# Mutating an antibody Fv against a bacterial ATPase/histidine kinase domain protein

The target is a bacterial ATPase/histidine kinase/DNA gyrase B/HSP90 domain protein, or possibly one domain of it.

Target sequence: MEQLGERIGLSRVQLYRKTKTLCGYSPNELLRATRLKRAASLLASTEKTIAEITYEVGFSSPSYFTKCYKEFFGENPANFLKRKNENTGL

Starting Fv: VH: EVQLVQSGAEVKKPGASVKVSCKASGYNFLKSRLSWVRQAPGQRLEWMGYIIIIIDYKKYNEKFTGRVTITRDTSASTAYMELSSLRSEDTAVYYCARISGDIFSGRGNYLAYWGQGTLVTVSS VL: DIQMTQSPSSLSASVGDRVTITCRASQDISNDLNWYQQKPGKAPKLLLYYASNLQSGVPSRFSGSGSGTDYTLTISSLQPEDFATYFCQQSFNAQITFGGGTKVEIK

In silico complex, binder last:
């Protein structure tokens, strides 16, 4: 958040207001959504563990990552991996 | 008022593609998920896939993987569903529907708002 | 994948009858179950969400119950406008699945 505002010369309050106005989300919400999208791509295209992906995309713990992932995508990342492994294991 | 307005009916030949549009109004399009659902005559509703608009993330029903493409144009508040390699079995009414709830709340999703439907007829 | 089995596939009833439609999931879906009404030529209309919550504008004669794998839609006193097909839909996992529908005919 602060690093993004510094790159484009805005205060944290100004960045929040401009982002909220343009797309209806705060910069923190957009960052989390971007991290979750990257995580979904890594789950689909690699053999990395949930723990590896958690830290690679910038979450502080696998349990928090799992909560956010399920809230955003409607399923646990483990359930996705189970279906992926069943399809590729055939 | 939330509205989803779909493009008009189409008649296609086998092997062609069809692209159905769904224009949204009355809510913040970026804060939504849209689902595509079809219904062949006399058959159950069949989920085709959804898109999470803000991140352009698509999830498809595996039965359609390889033939369905869901896209969006955020400047036009419009989502699209394209079905390729059409067969007579693809004759159906195609619906877009908004997945209700905050995109940060992934449980108990339901479809309170539906487009009017688009009849796609694939003549053999 | 979660499969939804609806029964009966059709029924006939008189105005004023109590009508019960069931939906069974292939696994526990923790009340992530919705009910829809569809009239010929129209898009589905949401009746109930989260198994038992009545959608705004839906008459109170519609109610839902159940848990785990077994869910029920009840119409306490059937009205002429209730002639339609009814579908259940689960949203427990990333994949959305619908029941096969129950066609309600008024005798």
């Amino acid at each position: 958040m602060e690093q993004l505002g510094e790159r484009i010369g805005l205060s944290r309050v100004q960045l929040y207001r401009k982002t909220k106005t343009l797309c209806g989300y705060s910069p923190n919400e957009l960052l989390r959504a971007t991290r979750l999208k990257r995580a979904a791509s890594l789950l689909a295209s690699t053999e990395k563990t949930i723990a590896e992906i958690t830290y690679e995309v910038g979450f502080s713990s696998p349990s928090y990552f799992t909560k956010c992932y399920k809230e955003f995508f409607g399923e646990n990342p483990a359930n996705f991996l189970k279906r992926k492994n069943e399809n590729t294991g055939l | 008022e939330v509205q989803l307005v779909q493009s008009g009916a189409e008649v296609k030949k086998p092997g062609a593609s069809v692209k159905v549009s769904c224009k949204a109004s009355g809510y913040n399009f970026l804060k939504s998920r849209l689902s595509w659902v079809r219904q062949a005559p006399g058959q159950r509703l069949e989920w085709m896939g959804y898109i999470i608009i803000i991140i352009d993330y698509k999830k498809y029903n595996e039965k359609f993987t390889g033939r369905v493409t869901i896209t969006r144009d955020t400047s036009a508040s419009t989502a699209y569903m394209e079905l390729s390699s059409l067969r007579s079995e693809d004759t159906a009414v195609y619906y877009c529907a908004r997945i209700s709830g905050d995109i940060f709340s992934g449980r108990g999703n339901y479809l309170a708002y539906w487009g009017q439907g688009t009849l796609v007829t694939v003549s053999s | 994948d979660i499969q939804m089995t609806q029964s009966p596939s059709s029924l006939s009833a008189s105005v004023g009858d109590r009508v019960t439609i069931t939906c069974r999931a292939s696994q526990d879906i923790s009340n992530d179950l919705n009910w829809y009404q569809q009239k010929p030529g129209k898009a589905p209309k949401l009746l109930l969400y989260y198994a038992s919550n009545l959608q705004s504008g839906v008459p109170s004669r519609f109610s839902g119950s159940g848990s785990g794998t077994d869910y029920t839609l009840t119409i306490s006193s059937l009205q002429p406008e209730d002639f339609a097909t009814y579908f259940c839909q689960q949203s427990f996992n990333a994949q959305i699945t619908f029941g096969g529908g129950t066609k309600v005919e008024i005798k």

The structures and binding outcomes here all come from computation, and none has been measured. Numbering runs sequentially along each chain, without an antibody numbering scheme, and antibody residues are marked heavy or light.

The site is largely helical. In the starting complex, heavy Ile52, Ile55 and Tyr57 of CDR-H2 cover a patch made of target Ala33, Lys37, Ala40, Phe72 and Phe73. Heavy Ile103 and Phe104 of CDR-H3 rest against target Tyr25 and Phe72, while CDR-H1 lies along target Cys23 to Tyr25. Each round mutates the parent, meaning the best design so far.

## Round 1: heavy Y57N

Heavy Y57N, in CDR-H2, is predicted to bind worse than the starting design, which remains the parent. The tyrosine lies against target Ala40 and Phe73. With asparagine the complex cannot be placed reliably, so we can only infer that a short, polar side chain covers this nonpolar patch poorly.

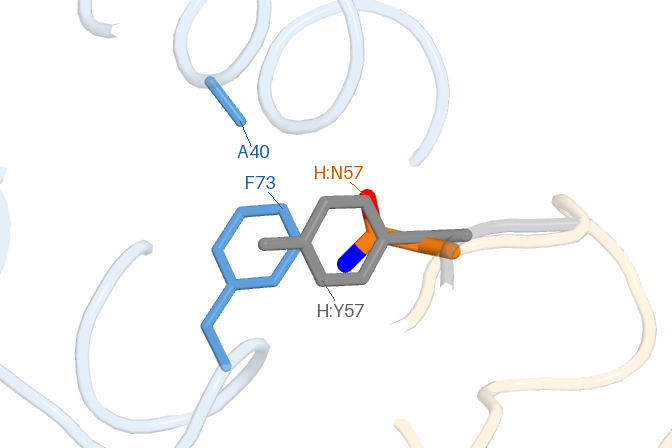
Heavy Y57N, with the old side chain in gray, the new one in orange, and target Ala40 and Phe73 in blue. The close-ups each come from a single predicted structure, whose polar contacts are dashed; the text follows the consensus of the predictions, so the two can differ.

## Round 2: heavy Y50L

With Y50L in CDR-H2 of the heavy chain, the Fv is predicted to bind worse, and the mutation is dropped. The tyrosine hydrogen-bonds to the backbone of target Phe73, which a leucine side chain cannot do. That loss is a plausible cause, though the variant yields no dependable structure to check.

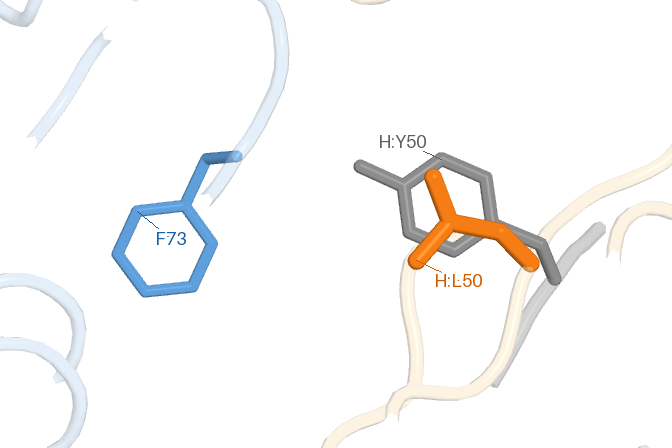
Heavy Y50L beside target Phe73.

## Round 3: heavy R33H

Heavy R33H, in CDR-H1, is also predicted to bind worse and is set aside. The arginine only grazes target Glu71 and Phe72, and the histidine variant's placement is uncertain. Such faint contacts do not explain the result.

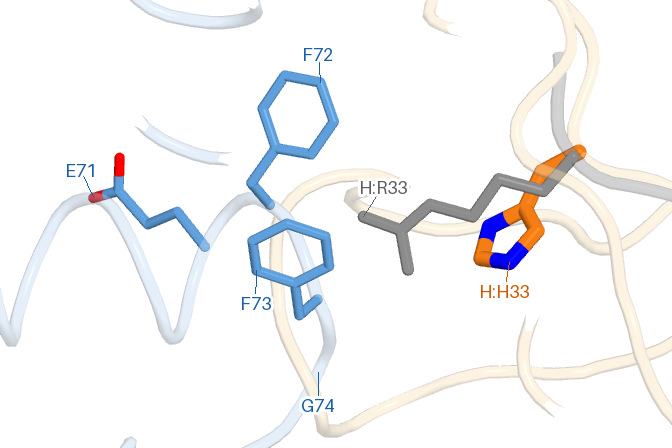
Heavy R33H laid onto the parent's pose, with target Glu71, Phe72, Phe73 and Gly74.

## Round 4: heavy Y57K

The heavy Y57K variant is predicted to bind far worse, so the parent stands. The ring that met target Ala40 and Phe73 is gone, and no trustworthy pose emerges. Lysine probably compounds the lost packing by bringing a charge to a nonpolar surface.

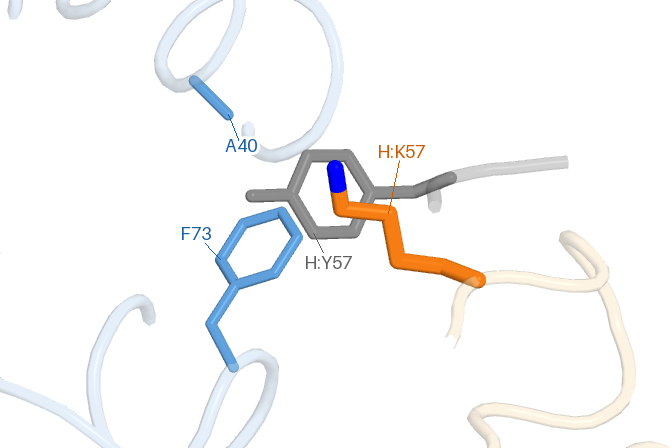
Heavy Y57K with target Ala40 and Phe73.

## Round 5: heavy I103A

Heavy I103A, in CDR-H3, is predicted to bind about as well as the parent and is not adopted. Isoleucine touches target Tyr25 and Phe72, whereas alanine reaches only Phe72. Elsewhere, heavy Asn28 gains a hydrogen bond to the target Cys23 backbone, and heavy Gly106 loses its backbone bond to target Glu71. The full bulk of isoleucine seems dispensable.

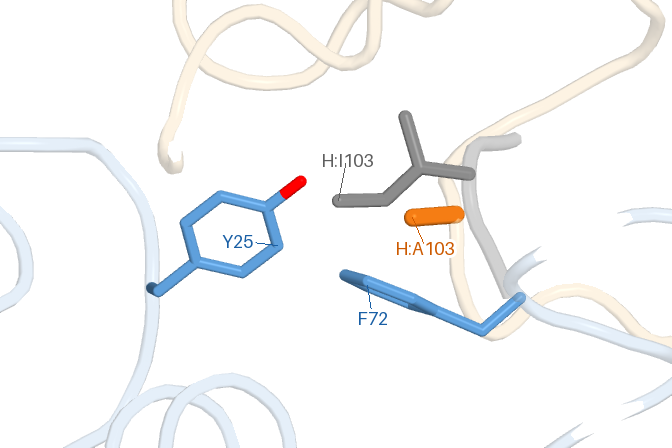
Heavy I103A with target Tyr25 and Phe72.

## Round 6: light D32E

Light D32E, in CDR-L1, is predicted to bind far better and becomes the parent. Aspartate has no lasting contact with the target, but glutamate forms a salt bridge with target Lys70. The charge is the same, so the extra methylene probably supplies the necessary reach.

The heavy chain adjusts as well. The heavy Leu30 backbone gains a hydrogen bond to target Tyr25, while heavy Ile103 leaves that ring. Hydrogen bonds from heavy Glu62 to target Asn87 and from heavy Gly106 to target Glu71 disappear, apparently at a tolerable cost.

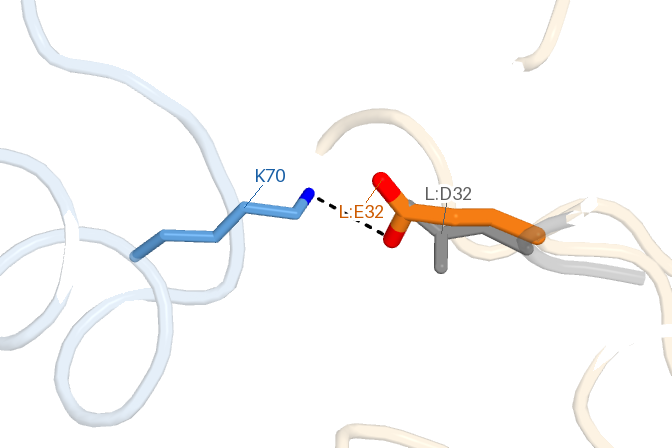
Light D32E and target Lys70, with the old binder laid onto the new pose.

## Round 7: heavy I103V

With heavy I103V the Fv is predicted to bind better, and the mutation is carried forward. Both side chains sit against target Phe72, and the heavy Lys31 backbone loses a hydrogen bond to target Tyr25, so the contacts do not account for the gain. Since alanine was neutral on the earlier parent, valine may simply be a comfortable intermediate size.

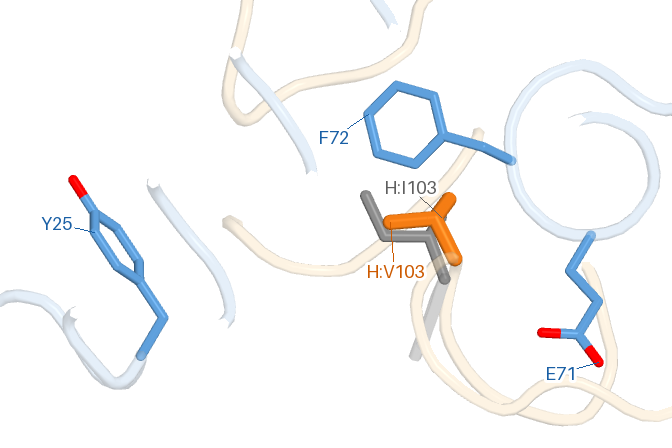
Heavy I103V among target Tyr25, Glu71 and Phe72.

## Round 8: heavy F104L

Heavy F104L, in CDR-H3, is predicted to bind worse and is discarded. Phenylalanine lies across target Glu29, Ala33 and Phe72, its backbone hydrogen-bonded to target Arg32. Leucine keeps Glu29 and Phe72 and adds target Tyr25, but gives up Ala33 and the hydrogen bond.

Although heavy Ile54 picks up target Leu30, CDR-H1 loosens. Heavy Asn28 loses its bond to the target Gly24 backbone, heavy Leu30 leaves target Tyr25, and heavy Lys31 loses its salt bridge to target Glu29. The larger ring may help seat the neighbouring loop.

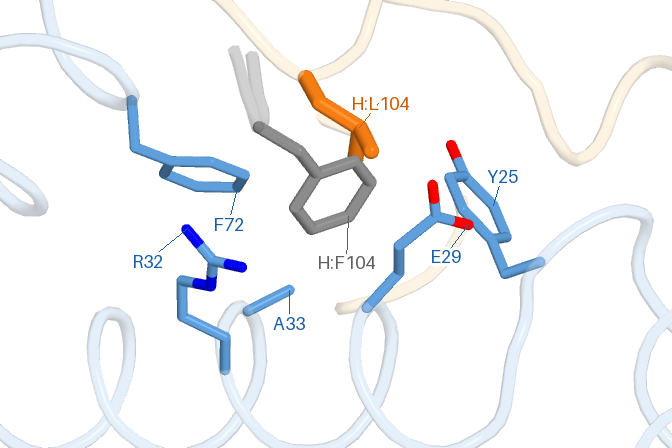
Heavy F104L with target Tyr25, Glu29, Arg32, Ala33 and Phe72.

## Round 9: heavy G106L

The CDR-H3 variant heavy G106L is predicted to bind far worse, leaving the parent in place. Glycine scarcely meets target Glu71, while leucine presses against it. Other contacts appear too: heavy Ile54 meets target Leu30, the heavy Ile55 backbone bonds to target Lys37, and light Asn93 bonds to target Asn79.

However, the same CDR-H1 contacts vanish as in round 8. Leucine's bulk or its more restricted backbone may shift how the loops sit, outweighing the new contacts.

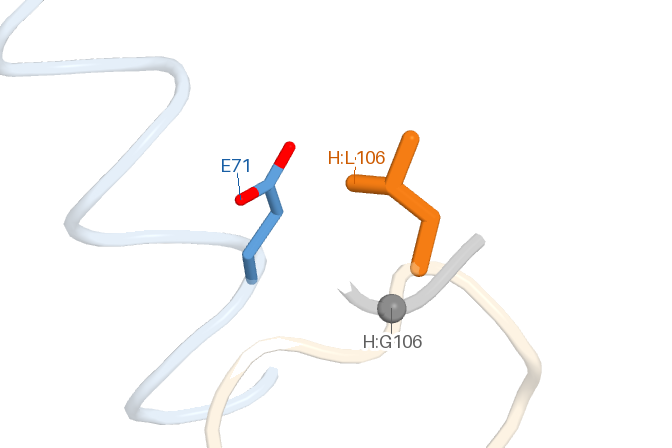
Heavy G106L next to target Glu71.

## Round 10: light N93I

Light N93I, in CDR-L3, is predicted to bind better and gives us a new parent. Asparagine rests against target Glu75, whereas isoleucine rests against target Asn79. Glu75 now forms a salt bridge with heavy Lys59, and heavy Asn109 bonds to the target Lys70 backbone, although the light Phe92 backbone loses its bond to Asn79. The benefit may come as much from these rearranged polar pairs as from the isoleucine's own packing.

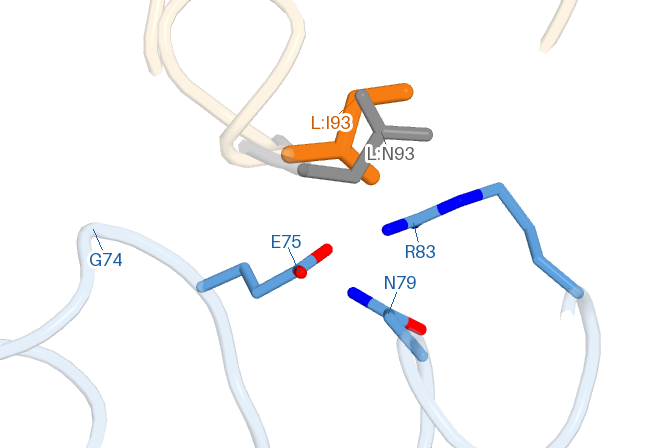
Light N93I with target Gly74, Glu75, Asn79 and Arg83.

## Round 11: heavy N109E

With heavy N109E in CDR-H3, the design is predicted to bind worse, so asparagine stays. Its amide can donate a hydrogen bond to the target Lys70 backbone. Glutamate cannot, and it finds no stable partner on the target, which probably explains the decline. Heavy Asn28 meanwhile moves its hydrogen bond from the backbone of target Gly24 to that of Cys23.

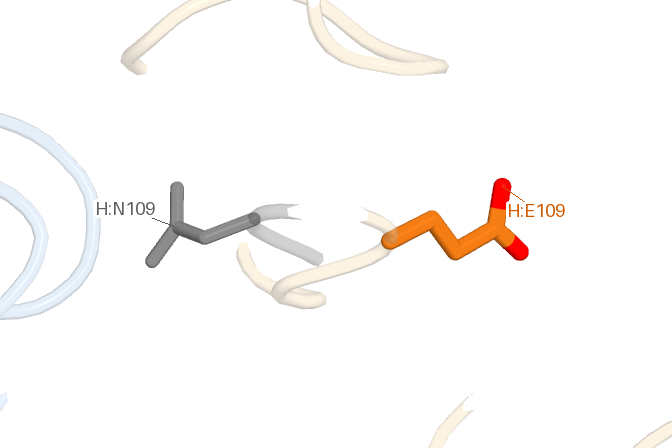
Heavy N109E, with the old binder laid onto the new pose and no target residue near enough to draw.

## Round 12: heavy S105E

Heavy S105E, in CDR-H3, leaves predicted binding essentially unchanged and is not kept. Serine makes no persistent target contact, and glutamate comes near the like-charged target Glu29 with no evident penalty. Heavy Asn109 switches its hydrogen bond from the backbone of target Lys70 to that of Gly74. The side chain at heavy 105 seems to contribute little.

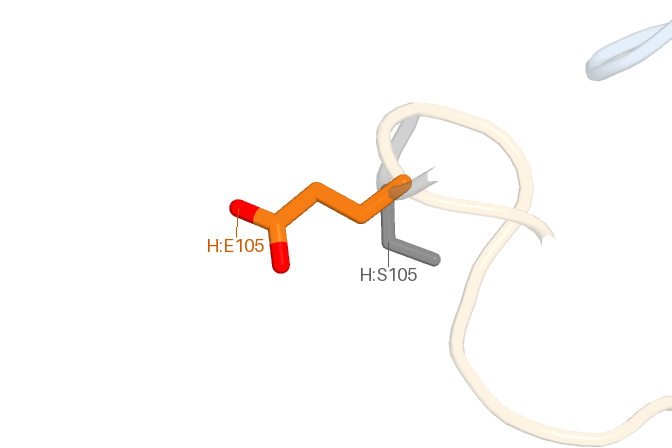
Heavy S105E, with no target residue close enough to be shown.

## Round 13: heavy F104L

On the parent that now carries light Ile93, heavy F104L is again predicted to bind worse and is dropped. This time leucine retains target Glu29, Ala33 and Phe72 and the backbone bond to target Arg32, but trades packing against Arg32 for target Tyr25. Heavy Ile54 again gains target Leu30, and the same CDR-H1 contacts are lost as in round 8. That recurring loss is a likelier explanation than the Arg32 hydrogen bond, which survives here.

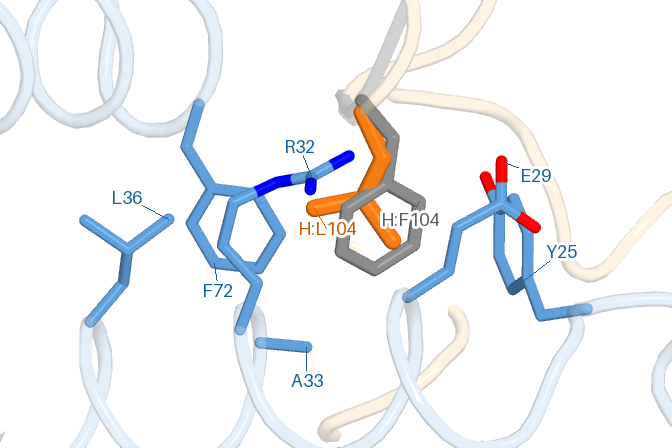
Heavy F104L with target Tyr25, Glu29, Arg32, Ala33, Leu36 and Phe72.

## Round 14: heavy Y57F

Heavy Y57F is predicted to bind much like the parent, which is retained. Either ring lies against target Phe73. Taken with the asparagine and lysine variants, this suggests that the ring matters and the hydroxyl adds little.

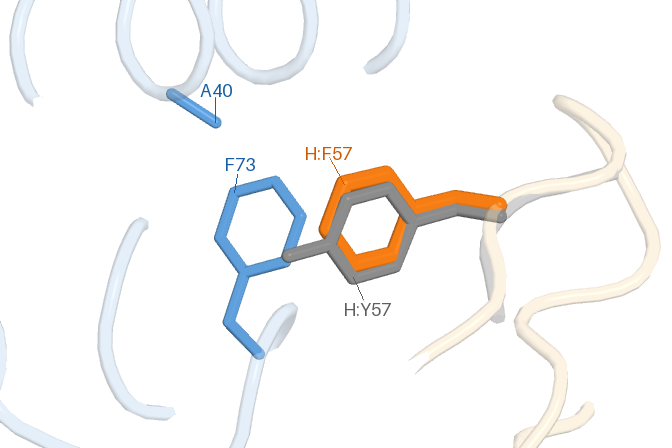
Heavy Y57F beside target Ala40 and Phe73.

## Round 15: heavy R33Y

The heavy R33Y variant is predicted to bind far worse and is rejected. In this parent, arginine hydrogen-bonds to the backbones of target Glu71 and Phe72, while tyrosine merely brushes target Phe72 and Phe73. Heavy Leu30, Tyr50 and Ile54 also lose their packing against target Tyr25, Phe73 and Ala33, respectively.

New contacts do not compensate: heavy Lys31 meets target Gly24, heavy Phe104 meets target Tyr25, and light Ala94 forms a backbone bond with target Gly74. Arginine's long reach to backbone carbonyls is probably hard for a ring to reproduce, which would also fit the histidine result.

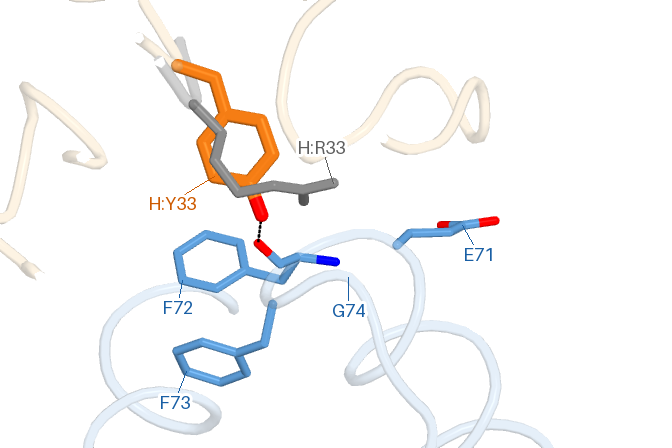
Heavy R33Y with target Glu71, Phe72, Phe73 and Gly74.

## Round 16: heavy Y57Q

Heavy Y57Q is predicted to bind worse, and tyrosine stays. Where the ring leans on target Phe73, glutamine only skims target Lys37, Ala40 and Phe73. Heavy Ile55 also leaves target Ala33, and heavy Asn109 loses its bond to the target Lys70 backbone. A polar side chain again seems a poor substitute for an aromatic face.

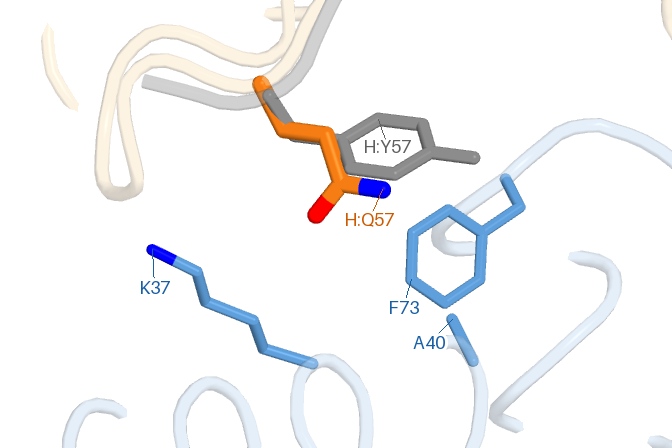
Heavy Y57Q with target Lys37, Ala40 and Phe73.

## Light D32E + heavy I103V + light N93I

The best design carries light D32E + heavy I103V + light N93I. It is predicted to bind far better than the starting Fv, and its interface is modelled with confidence.

Final Fv: VH: EVQLVQSGAEVKKPGASVKVSCKASGYNFLKSRLSWVRQAPGQRLEWMGYIIIIIDYKKYNEKFTGRVTITRDTSASTAYMELSSLRSEDTAVYYCARISGDVFSGRGNYLAYWGQGTLVTVSS VL: DIQMTQSPSSLSASVGDRVTITCRASQDISNELNWYQQKPGKAPKLLLYYASNLQSGVPSRFSGSGSGTDYTLTISSLQPEDFATYFCQQSFIAQITFGGGTKVEIK

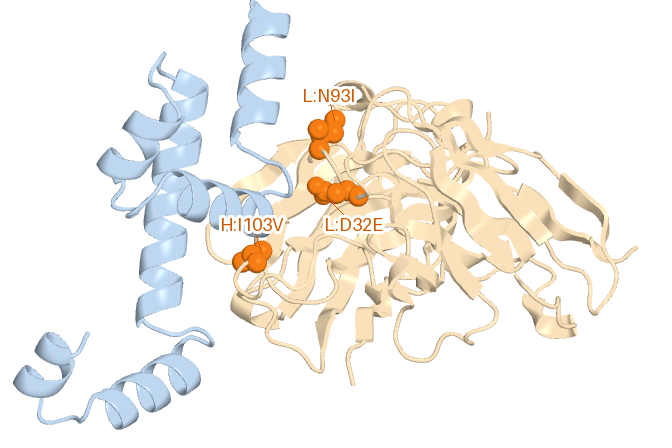
The whole final complex, with the target in pale blue, the binder in pale orange, and side chains that differ from the start as orange spheres.

## What this target wants

The predictions favor a nonpolar core over target Ala33, Phe72 and Phe73. That means an aromatic ring at heavy 57, tyrosine over leucine at heavy 50, phenylalanine over leucine at heavy 104, and a compact valine at heavy 103. Heavy Ile52, Ile54 and Ile55 complete this core, though no mutation tests them.

Around the core, they favor polar groups that can reach a partner: glutamate at light 32 for target Lys70, arginine at heavy 33 for the backbones of target Glu71 and Phe72, and asparagine at heavy 109 for the target Lys70 backbone. Isoleucine is preferred at light 93, against target Asn79.

They argue against non-aromatic polar or charged residues at heavy 57, rings at heavy 33, an acid at heavy 109, and bulk in place of heavy Gly106. Be wary, too, of CDR-H3 mutations that cost CDR-H1 its hold on target Tyr25 and Glu29, since those variants are predicted to bind worse even when they gain contacts elsewhere.